# A nanobody against an integron gene cassette protein

The binder covers a mostly helical surface of an integron gene cassette protein from Gammaproteobacteria, along with neighboring loops and part of a strand. It is a nanobody that approaches mainly through its CDR2 and CDR3 loops. All structures and binding effects here are computed, not measured, and may be mistaken.

Target sequence: MSISLFLEVEVGSSFEAVLQALDSIQVAYSDDLDKLQGYLPASNTGFGFRIVEPSEAVVAEGLEAEWRMGLLGSFHFRASGFECAWEEICRFIKRYAAVCESRFVLSFQFESIYAARFEQDLIFPDPAAP

Starting nanobody: EVQLLESGGGLVQPGGSLRLSCAASGRTVSSLAMAWFRQAPGKERELVSEIWSSGSIYYADSVKGRFTISRDNSKNTLYLQMNSLKPEDTAVYYCNAEDFSSFRVTDYWGQGTLVTVSS

Predicted complex (target, then binder):
Amino acid sequence: MSISLFLEVEVGSSFEAVLQALDSIQVAYSDDLDKLQGYLPASNTGFGFRIVEPSEAVVAEGLEAEWRMGLLGSFHFRASGFECAWEEICRFIKRYAAVCESRFVLSFQFESIYAARFEQDLIFPDPAAP
Amino acid sequence: EVQLLESGGGLVQPGGSLRLSCAASGRTVSSLAMAWFRQAPGKERELVSEIWSSGSIYYADSVKGRFTISRDNSKNTLYLQMNSLKPEDTAVYYCNAEDFSSFRVTDYWGQGTLVTVSS
């Protein structure tokens, strides 16, 4: 069984901060024009990022965010590799939050929120079970 | 419940060495992501080094080549070997552990051990 997490990031964000975060955790990627993709090395989690134009409303958990989404990330891993994948994703999220001011939400299939920056602080809410 | 107890801090001259220890209980250190943070007076706590449950290791640029993180599973202890110490390394050093066994990320912190590097 595969698990997909989606990262919705505030409009105006570019790949620059994503690349800095990936580099800081020594993750290789393919950067080909409008998409950025690769695998997290310890868990073999697949990831992808793309710019979203025009910007869209944030969808996760019916969140009524005041900000609009302009960058979409995704992470894909097998349920059997959950702990390793989740640790690697959290390392990316922490590095990303340290290198930019963008608001974001990470969710399971746009439902349960697993990490967010709604204003200024990175939080890890207590999500529903996967 | 994870409990962390740091030791090994002290006063040292520039260029000297110290080894910090963090004894863990409640869980094995190999099943946790572990890290050292430090906080100098009047500054925010900053990450020094971490070792992931996978074994991957990170060092802050300011300590690369001088500090070495390691763990000893038989003693359930995390270490930080600090060589070539500088006055700017003066801080309280904290042991941190994180549990990624569920989507709920739980942090555990020790009480800290003071390192003073004085010229």

Numbering runs sequentially along each chain and follows no antibody scheme. Each variant is built on and compared with the incumbent, the best design so far. Substitutions are always in the binder.

## The CDR2 loop

Binder Ser54 lightly touches target Ala42 and Glu87. What happens when it goes from Ser54 to Tyr?

By the model, the variant is about as likely to bind, and the incumbent stays. The ring packs against target Ala42, Cys84 and Glu87, while binder Trp52 loses its contact with target Glu88. The gain and the loss may cancel.

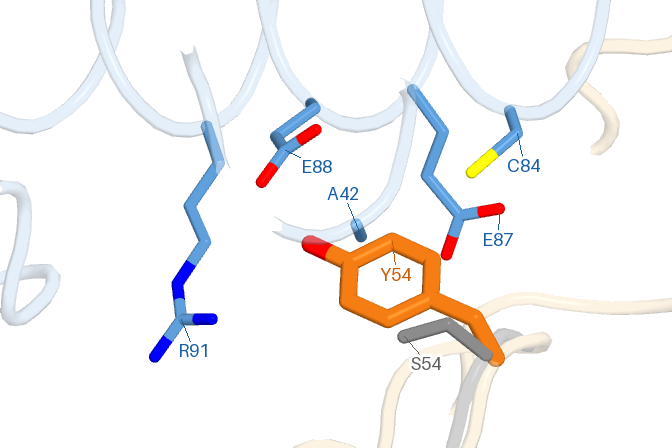
Ser54 to Tyr near target Ala42, Cys84, Glu87, Glu88 and Arg91, with the old side chain gray, the new one orange and target residues blue. The close-ups each come from a single predicted structure, whose polar contacts are dashed; only those that persist from model to model count as bonds in the text.

At the same position beside target Ala42 and Glu87, what does Ser54 to Ala do?

The model rates this variant less likely to bind, so serine is kept. Alanine only grazes target Glu87. Serine and tyrosine both carry a hydroxyl, which may suit this spot, although neither shows a hydrogen bond to the target.

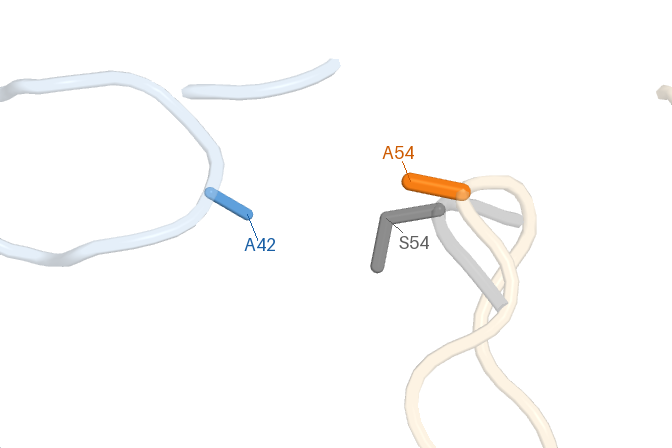
Ser54 to Ala, with target Ala42.

Binder Tyr58 brushes target Ser24 and Arg95. How does Tyr58 to Asp fare?

It is more likely to bind, by the model, and becomes the incumbent. Asp58 forms salt bridges with target Arg91 and Arg95, and binder Ser56 gains a hydrogen bond to Arg91. Binder Glu50 gives up its bridge to Arg91, and Trp52 its contact with target Glu88. A carboxylate probably serves these positively charged arginines better than a loosely placed ring.

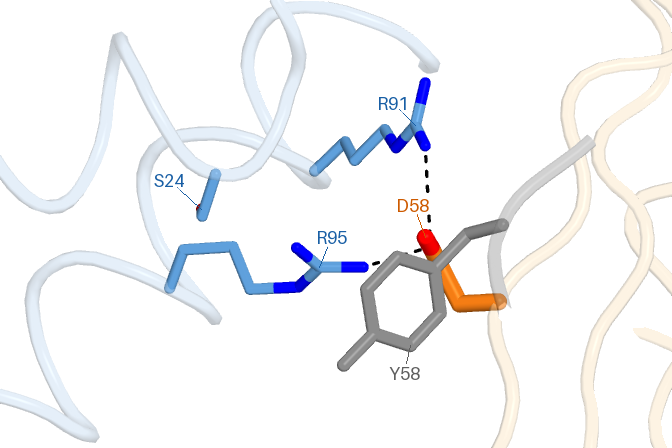
Tyr58 to Asp, with target Ser24, Arg91 and Arg95.

## CDR3 and neighboring CDR1

Binder Phe103 packs against target Leu5, Phe82, Trp86 and Tyr114, and its backbone hydrogen-bonds to Trp86. What follows from Phe103 to Pro?

The predicted chance of binding rises, and proline is carried forward. It keeps the backbone bond and the packing on target Phe82 and Tyr114, trading the Leu5 and Trp86 packing for Pro127. Proline restricts the backbone, so it may hold the loop in a suitable shape while still offering a nonpolar surface.

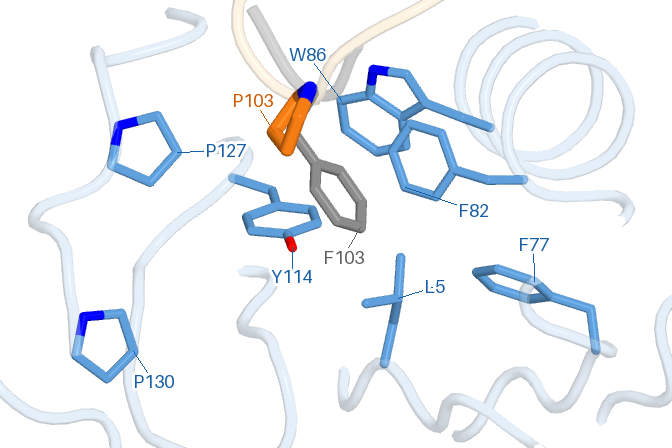
Phe103 to Pro, with target Leu5, Phe77, Phe82, Trp86, Tyr114, Pro127 and Pro130.

Binder Ala33 grazes target Glu87, and Val105 rests on target Trp86 and Phe124. What if Ala33 to Leu is paired with Val105 to Tyr?

By the model, this variant is far less likely to bind, and it is dropped. No reliable bound arrangement emerges, so there are no new contacts to read. Both side chains grow, and either could crowd the interface.

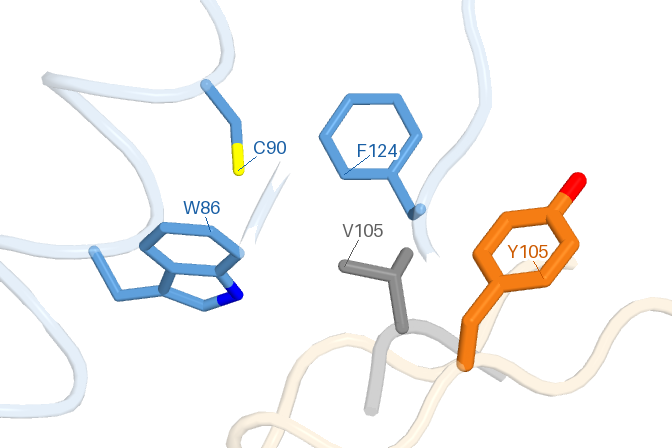
Val105 to Tyr, with target Trp86, Cys90 and Phe124.

With binder Ala33 still grazing target Glu87, and Pro103 lying against target Phe82, Tyr114 and Pro127, what do Ala33 to Gly and Pro103 to Phe do together?

Binding becomes less likely in the model, and the incumbent holds. Gly33 still grazes Glu87, and Phe103 resumes its earlier contacts. Salt bridges from binder Arg27 to target Glu83 and from binder Asp58 to target Arg91 disappear, though binder Asp99 no longer sits near the like-charged Glu83. Undoing the proline could account for the decline, leaving glycine's effect unknown.

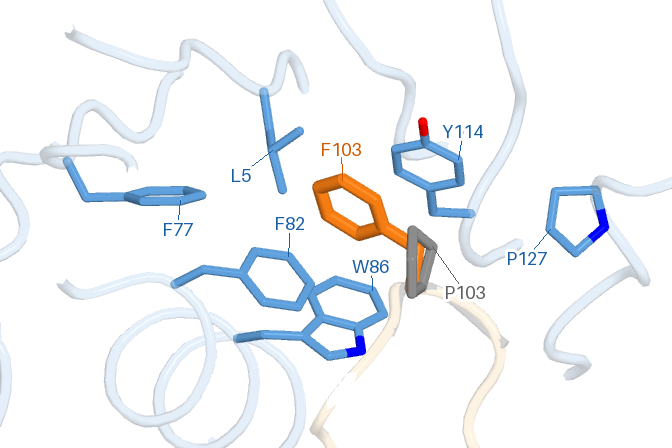
Pro103 to Phe, with target Leu5, Phe77, Phe82, Trp86, Tyr114 and Pro127.

Binder Glu98 forms a salt bridge with target Lys94, and Phe100 packs on target Trp86, Glu87 and Cys90. How does Glu98 to Trp with Phe100 to Tyr compare?

The model finds the pair much less likely to bind, so neither is kept. Trp98 packs on target Lys94, Leu122 and Phe124 but cannot form the bridge. Tyr100 stays on Trp86 and Glu87, adding a hydrogen bond to Glu87 but leaving Cys90. Binder Pro103 also loses its backbone bond to Trp86. The new contacts apparently fail to repay these losses, though the blame cannot be divided.

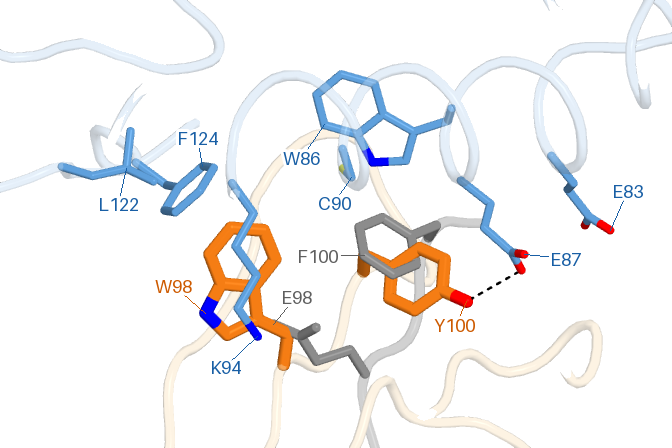
Phe100 to Tyr and Glu98 to Trp, with target Glu83, Trp86, Glu87, Cys90, Lys94, Leu122 and Phe124.

## The serines of CDR2

Binder Ser56 hydrogen-bonds to target Arg91. What is the effect of Ser56 to Asn?

This variant is less likely to bind, by the model, and serine stays. Asn56 has no lasting target contact, and Arg91 switches its salt bridge from binder Asp58 to Glu50. The short hydroxyl side chain may help position the arginine in a way the longer amide cannot.

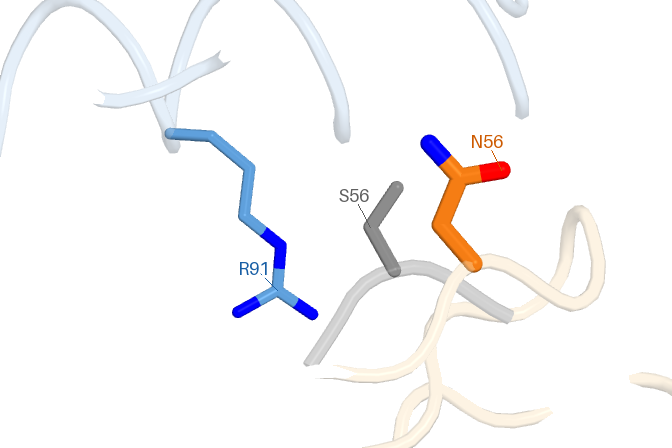
Ser56 to Asn, with target Arg91.

Binder Ser53 hydrogen-bonds to target Glu87 through both backbone and side chain. What comes of Ser53 to Tyr?

The modelled likelihood of binding falls sharply, and the variant is set aside. The model cannot place it on the target with confidence. Tyrosine keeps a hydroxyl, but at the end of a bulky ring that probably cannot fit where serine does.

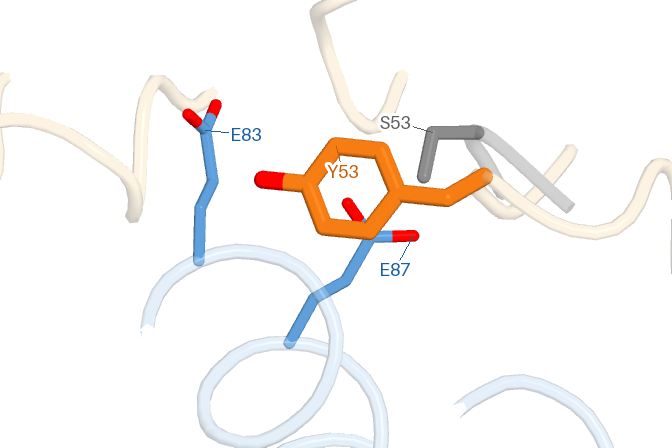
Ser53 to Tyr, laid onto the incumbent's pose, with target Glu83 and Glu87.

## The far side of CDR3

The backbone of binder Ser102 hydrogen-bonds to target Trp86, while Arg104 at this stage only skims target Asp126 and Pro127. What about Ser102 to Gln with Arg104 to Lys?

Together they make binding more likely, by the model, and both enter the incumbent. Gln102 keeps the backbone bond, and Lys104 packs on Asp126 and forms a salt bridge with it. That pairing is a plausible cause, but neither substitution is tested alone.

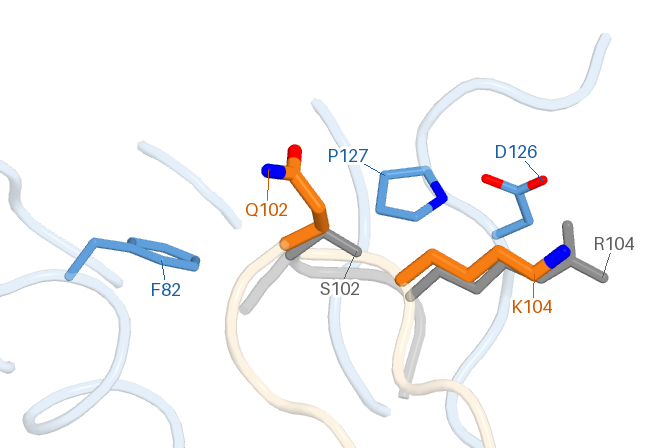
Ser102 to Gln and Arg104 to Lys, with target Phe82, Asp126 and Pro127.

Binder Asp107 has no persistent contact with the target. How does Asp107 to Thr turn out?

The model judges it more likely to bind, and it is carried forward. Thr107 makes no steady contact either, so contacts do not explain the gain. An indirect effect on loop shape or overall charge is possible.

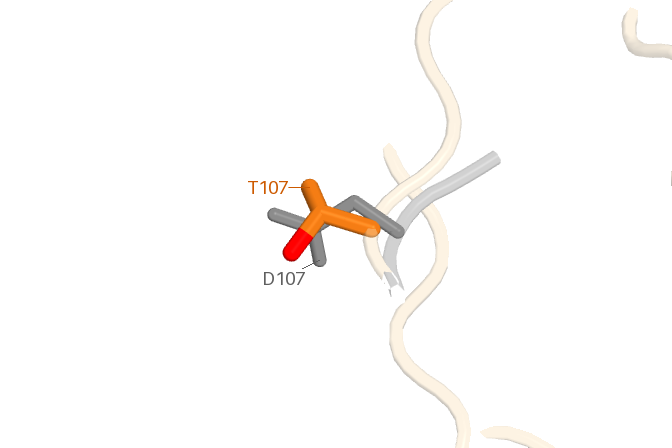
Asp107 to Thr, with no target residue close enough to draw.

## Across the loops

Binder Asp58 forms salt bridges with target Arg91 and Arg95, and Pro103 meets target Phe82, Tyr114 and Pro127. What results from Asp58 to Asn with Pro103 to Phe?

By the model, binding is far less likely, and the incumbent remains. The nanobody shifts on the target. Asn58 hydrogen-bonds to target Gln26 instead of pairing with the arginines, and Phe103 packs on target Phe77, Phe82, Trp86 and Tyr114. Binder Ser56 loses its bond to Arg91, which pairs with binder Glu50, and the backbone bond to Trp86 passes from binder residues 102 and 103 to Lys104. Removing both the charge and the proline probably unsettles both loops.

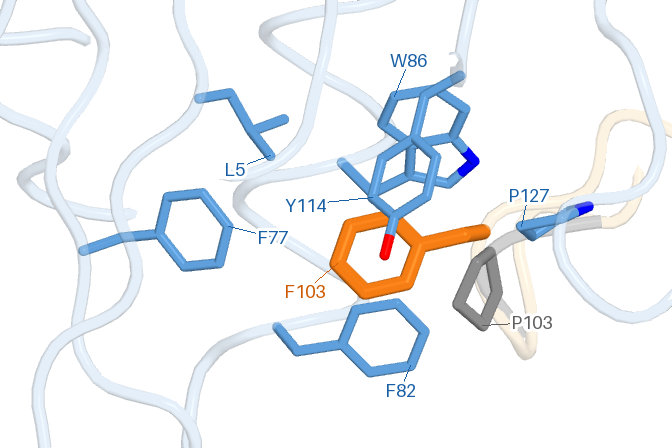
Pro103 to Phe, with target Leu5, Phe77, Phe82, Trp86, Tyr114 and Pro127.

Binder Trp52 lies against target Glu87 and Arg91, and Glu98 pairs with target Lys94. What do Trp52 to Gln and Glu98 to Asp bring?

They leave the design much less likely to bind, by the model, and are discarded. Both new residues keep the same partners, but binder Ser56 loses its bond to Arg91. Glutamine may be a poor stand-in for the broad ring, although the shorter acid could also contribute.

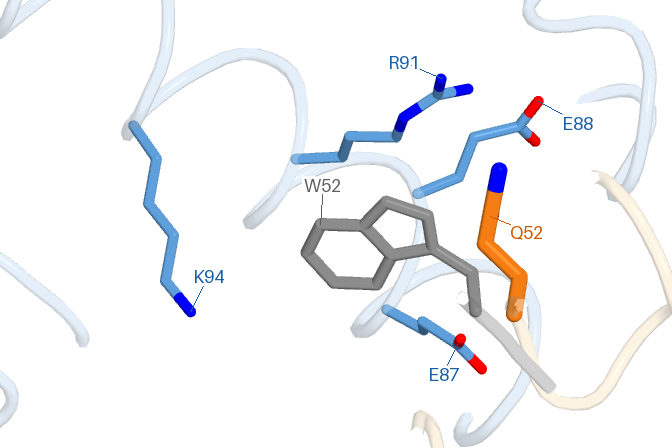
Trp52 to Gln, with target Glu87, Glu88, Arg91 and Lys94.

Binder Ser53 still hydrogen-bonds to target Glu87. How does Ser53 to Tyr fare in the present incumbent?

Again the model makes it far less likely to bind, and serine is retained. No dependable pose appears, which suggests that the bulk is a local problem the CDR3 changes do not relieve.

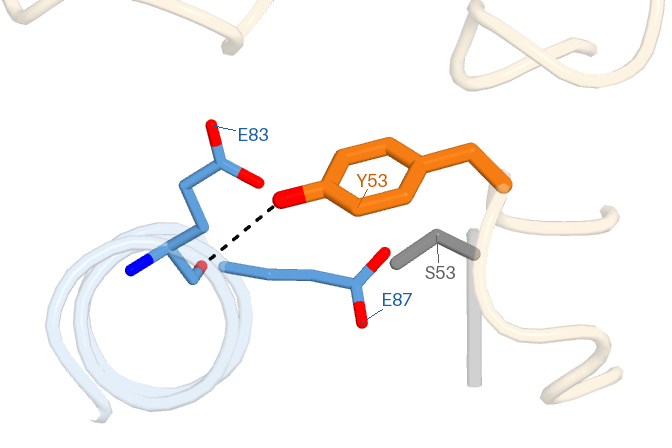
Ser53 to Tyr, with target Glu83 and Glu87.

Binder Leu32 just reaches target Glu87, and Trp52 packs on target Glu87 and Arg91. What happens with Leu32 to Arg and Trp52 to Leu?

The predicted chance of binding drops steeply, so the incumbent stands. Arg32 finds no steady partner, and Leu52 packs only on Arg91. That arginine loses binder Ser56 and pairs with Glu50. Both replacements of Trp52 cost the Ser56 bond, hinting that the ring positions Arg91, though each comes with another substitution.

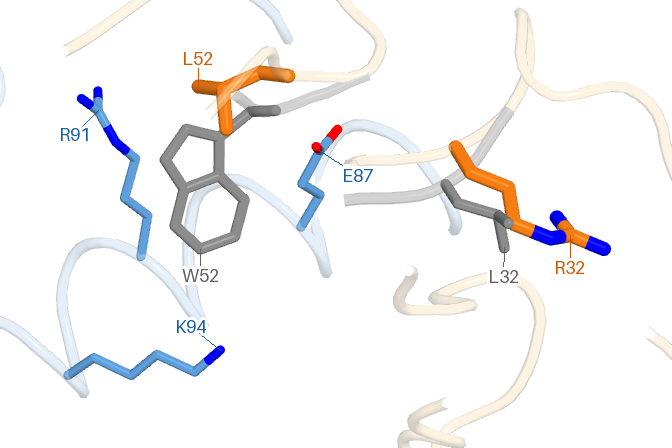
Trp52 to Leu and Leu32 to Arg, with target Glu87, Arg91 and Lys94.

## What the target wants

The best design carries Tyr58 to Asp, Ser102 to Gln, Phe103 to Pro, Arg104 to Lys and Asp107 to Thr. By the model, it is far more likely to bind than the start, and its interface is predicted with confidence.

Final nanobody: EVQLLESGGGLVQPGGSLRLSCAASGRTVSSLAMAWFRQAPGKERELVSEIWSSGSIDYADSVKGRFTISRDNSKNTLYLQMNSLKPEDTAVYYCNAEDFSQPKVTTYWGQGTLVTVSS

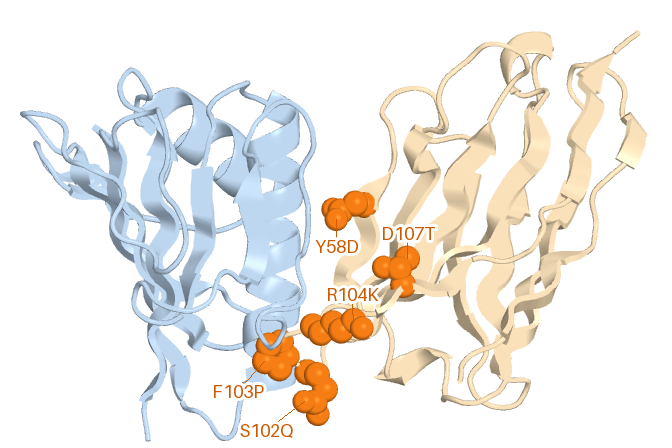
The final complex, with the target pale blue, the binder pale orange and the side chains that differ from the start as orange spheres.

The predictions favor acids opposite the target's basic residues: binder Asp58 at Arg91 and Arg95, and Glu98 at Lys94. In CDR2 they favor small hydroxyl side chains at 53 and 56, bonding to target Glu87 and Arg91, with the broad ring of Trp52 across both. Position 54 accepts serine or tyrosine more readily than alanine.

Around target Trp86, the favored design has nonpolar Phe100 and Val105, backbone hydrogen bonds from 102 and 103, and a proline at 103 against target Phe82, Tyr114 and Pro127. Gln102 and Lys104 are favored as a pair, with the lysine ending up packed on target Asp126, its salt bridge no longer evident. Thr107 is preferred without any steady contact.

The predictions argue against a bulky ring at 53 or an amide at 56. With less certainty, because these changes come in pairs, they also discourage shrinking Trp52, removing the charge at 58 or 98, and enlarging 33 and 105 together.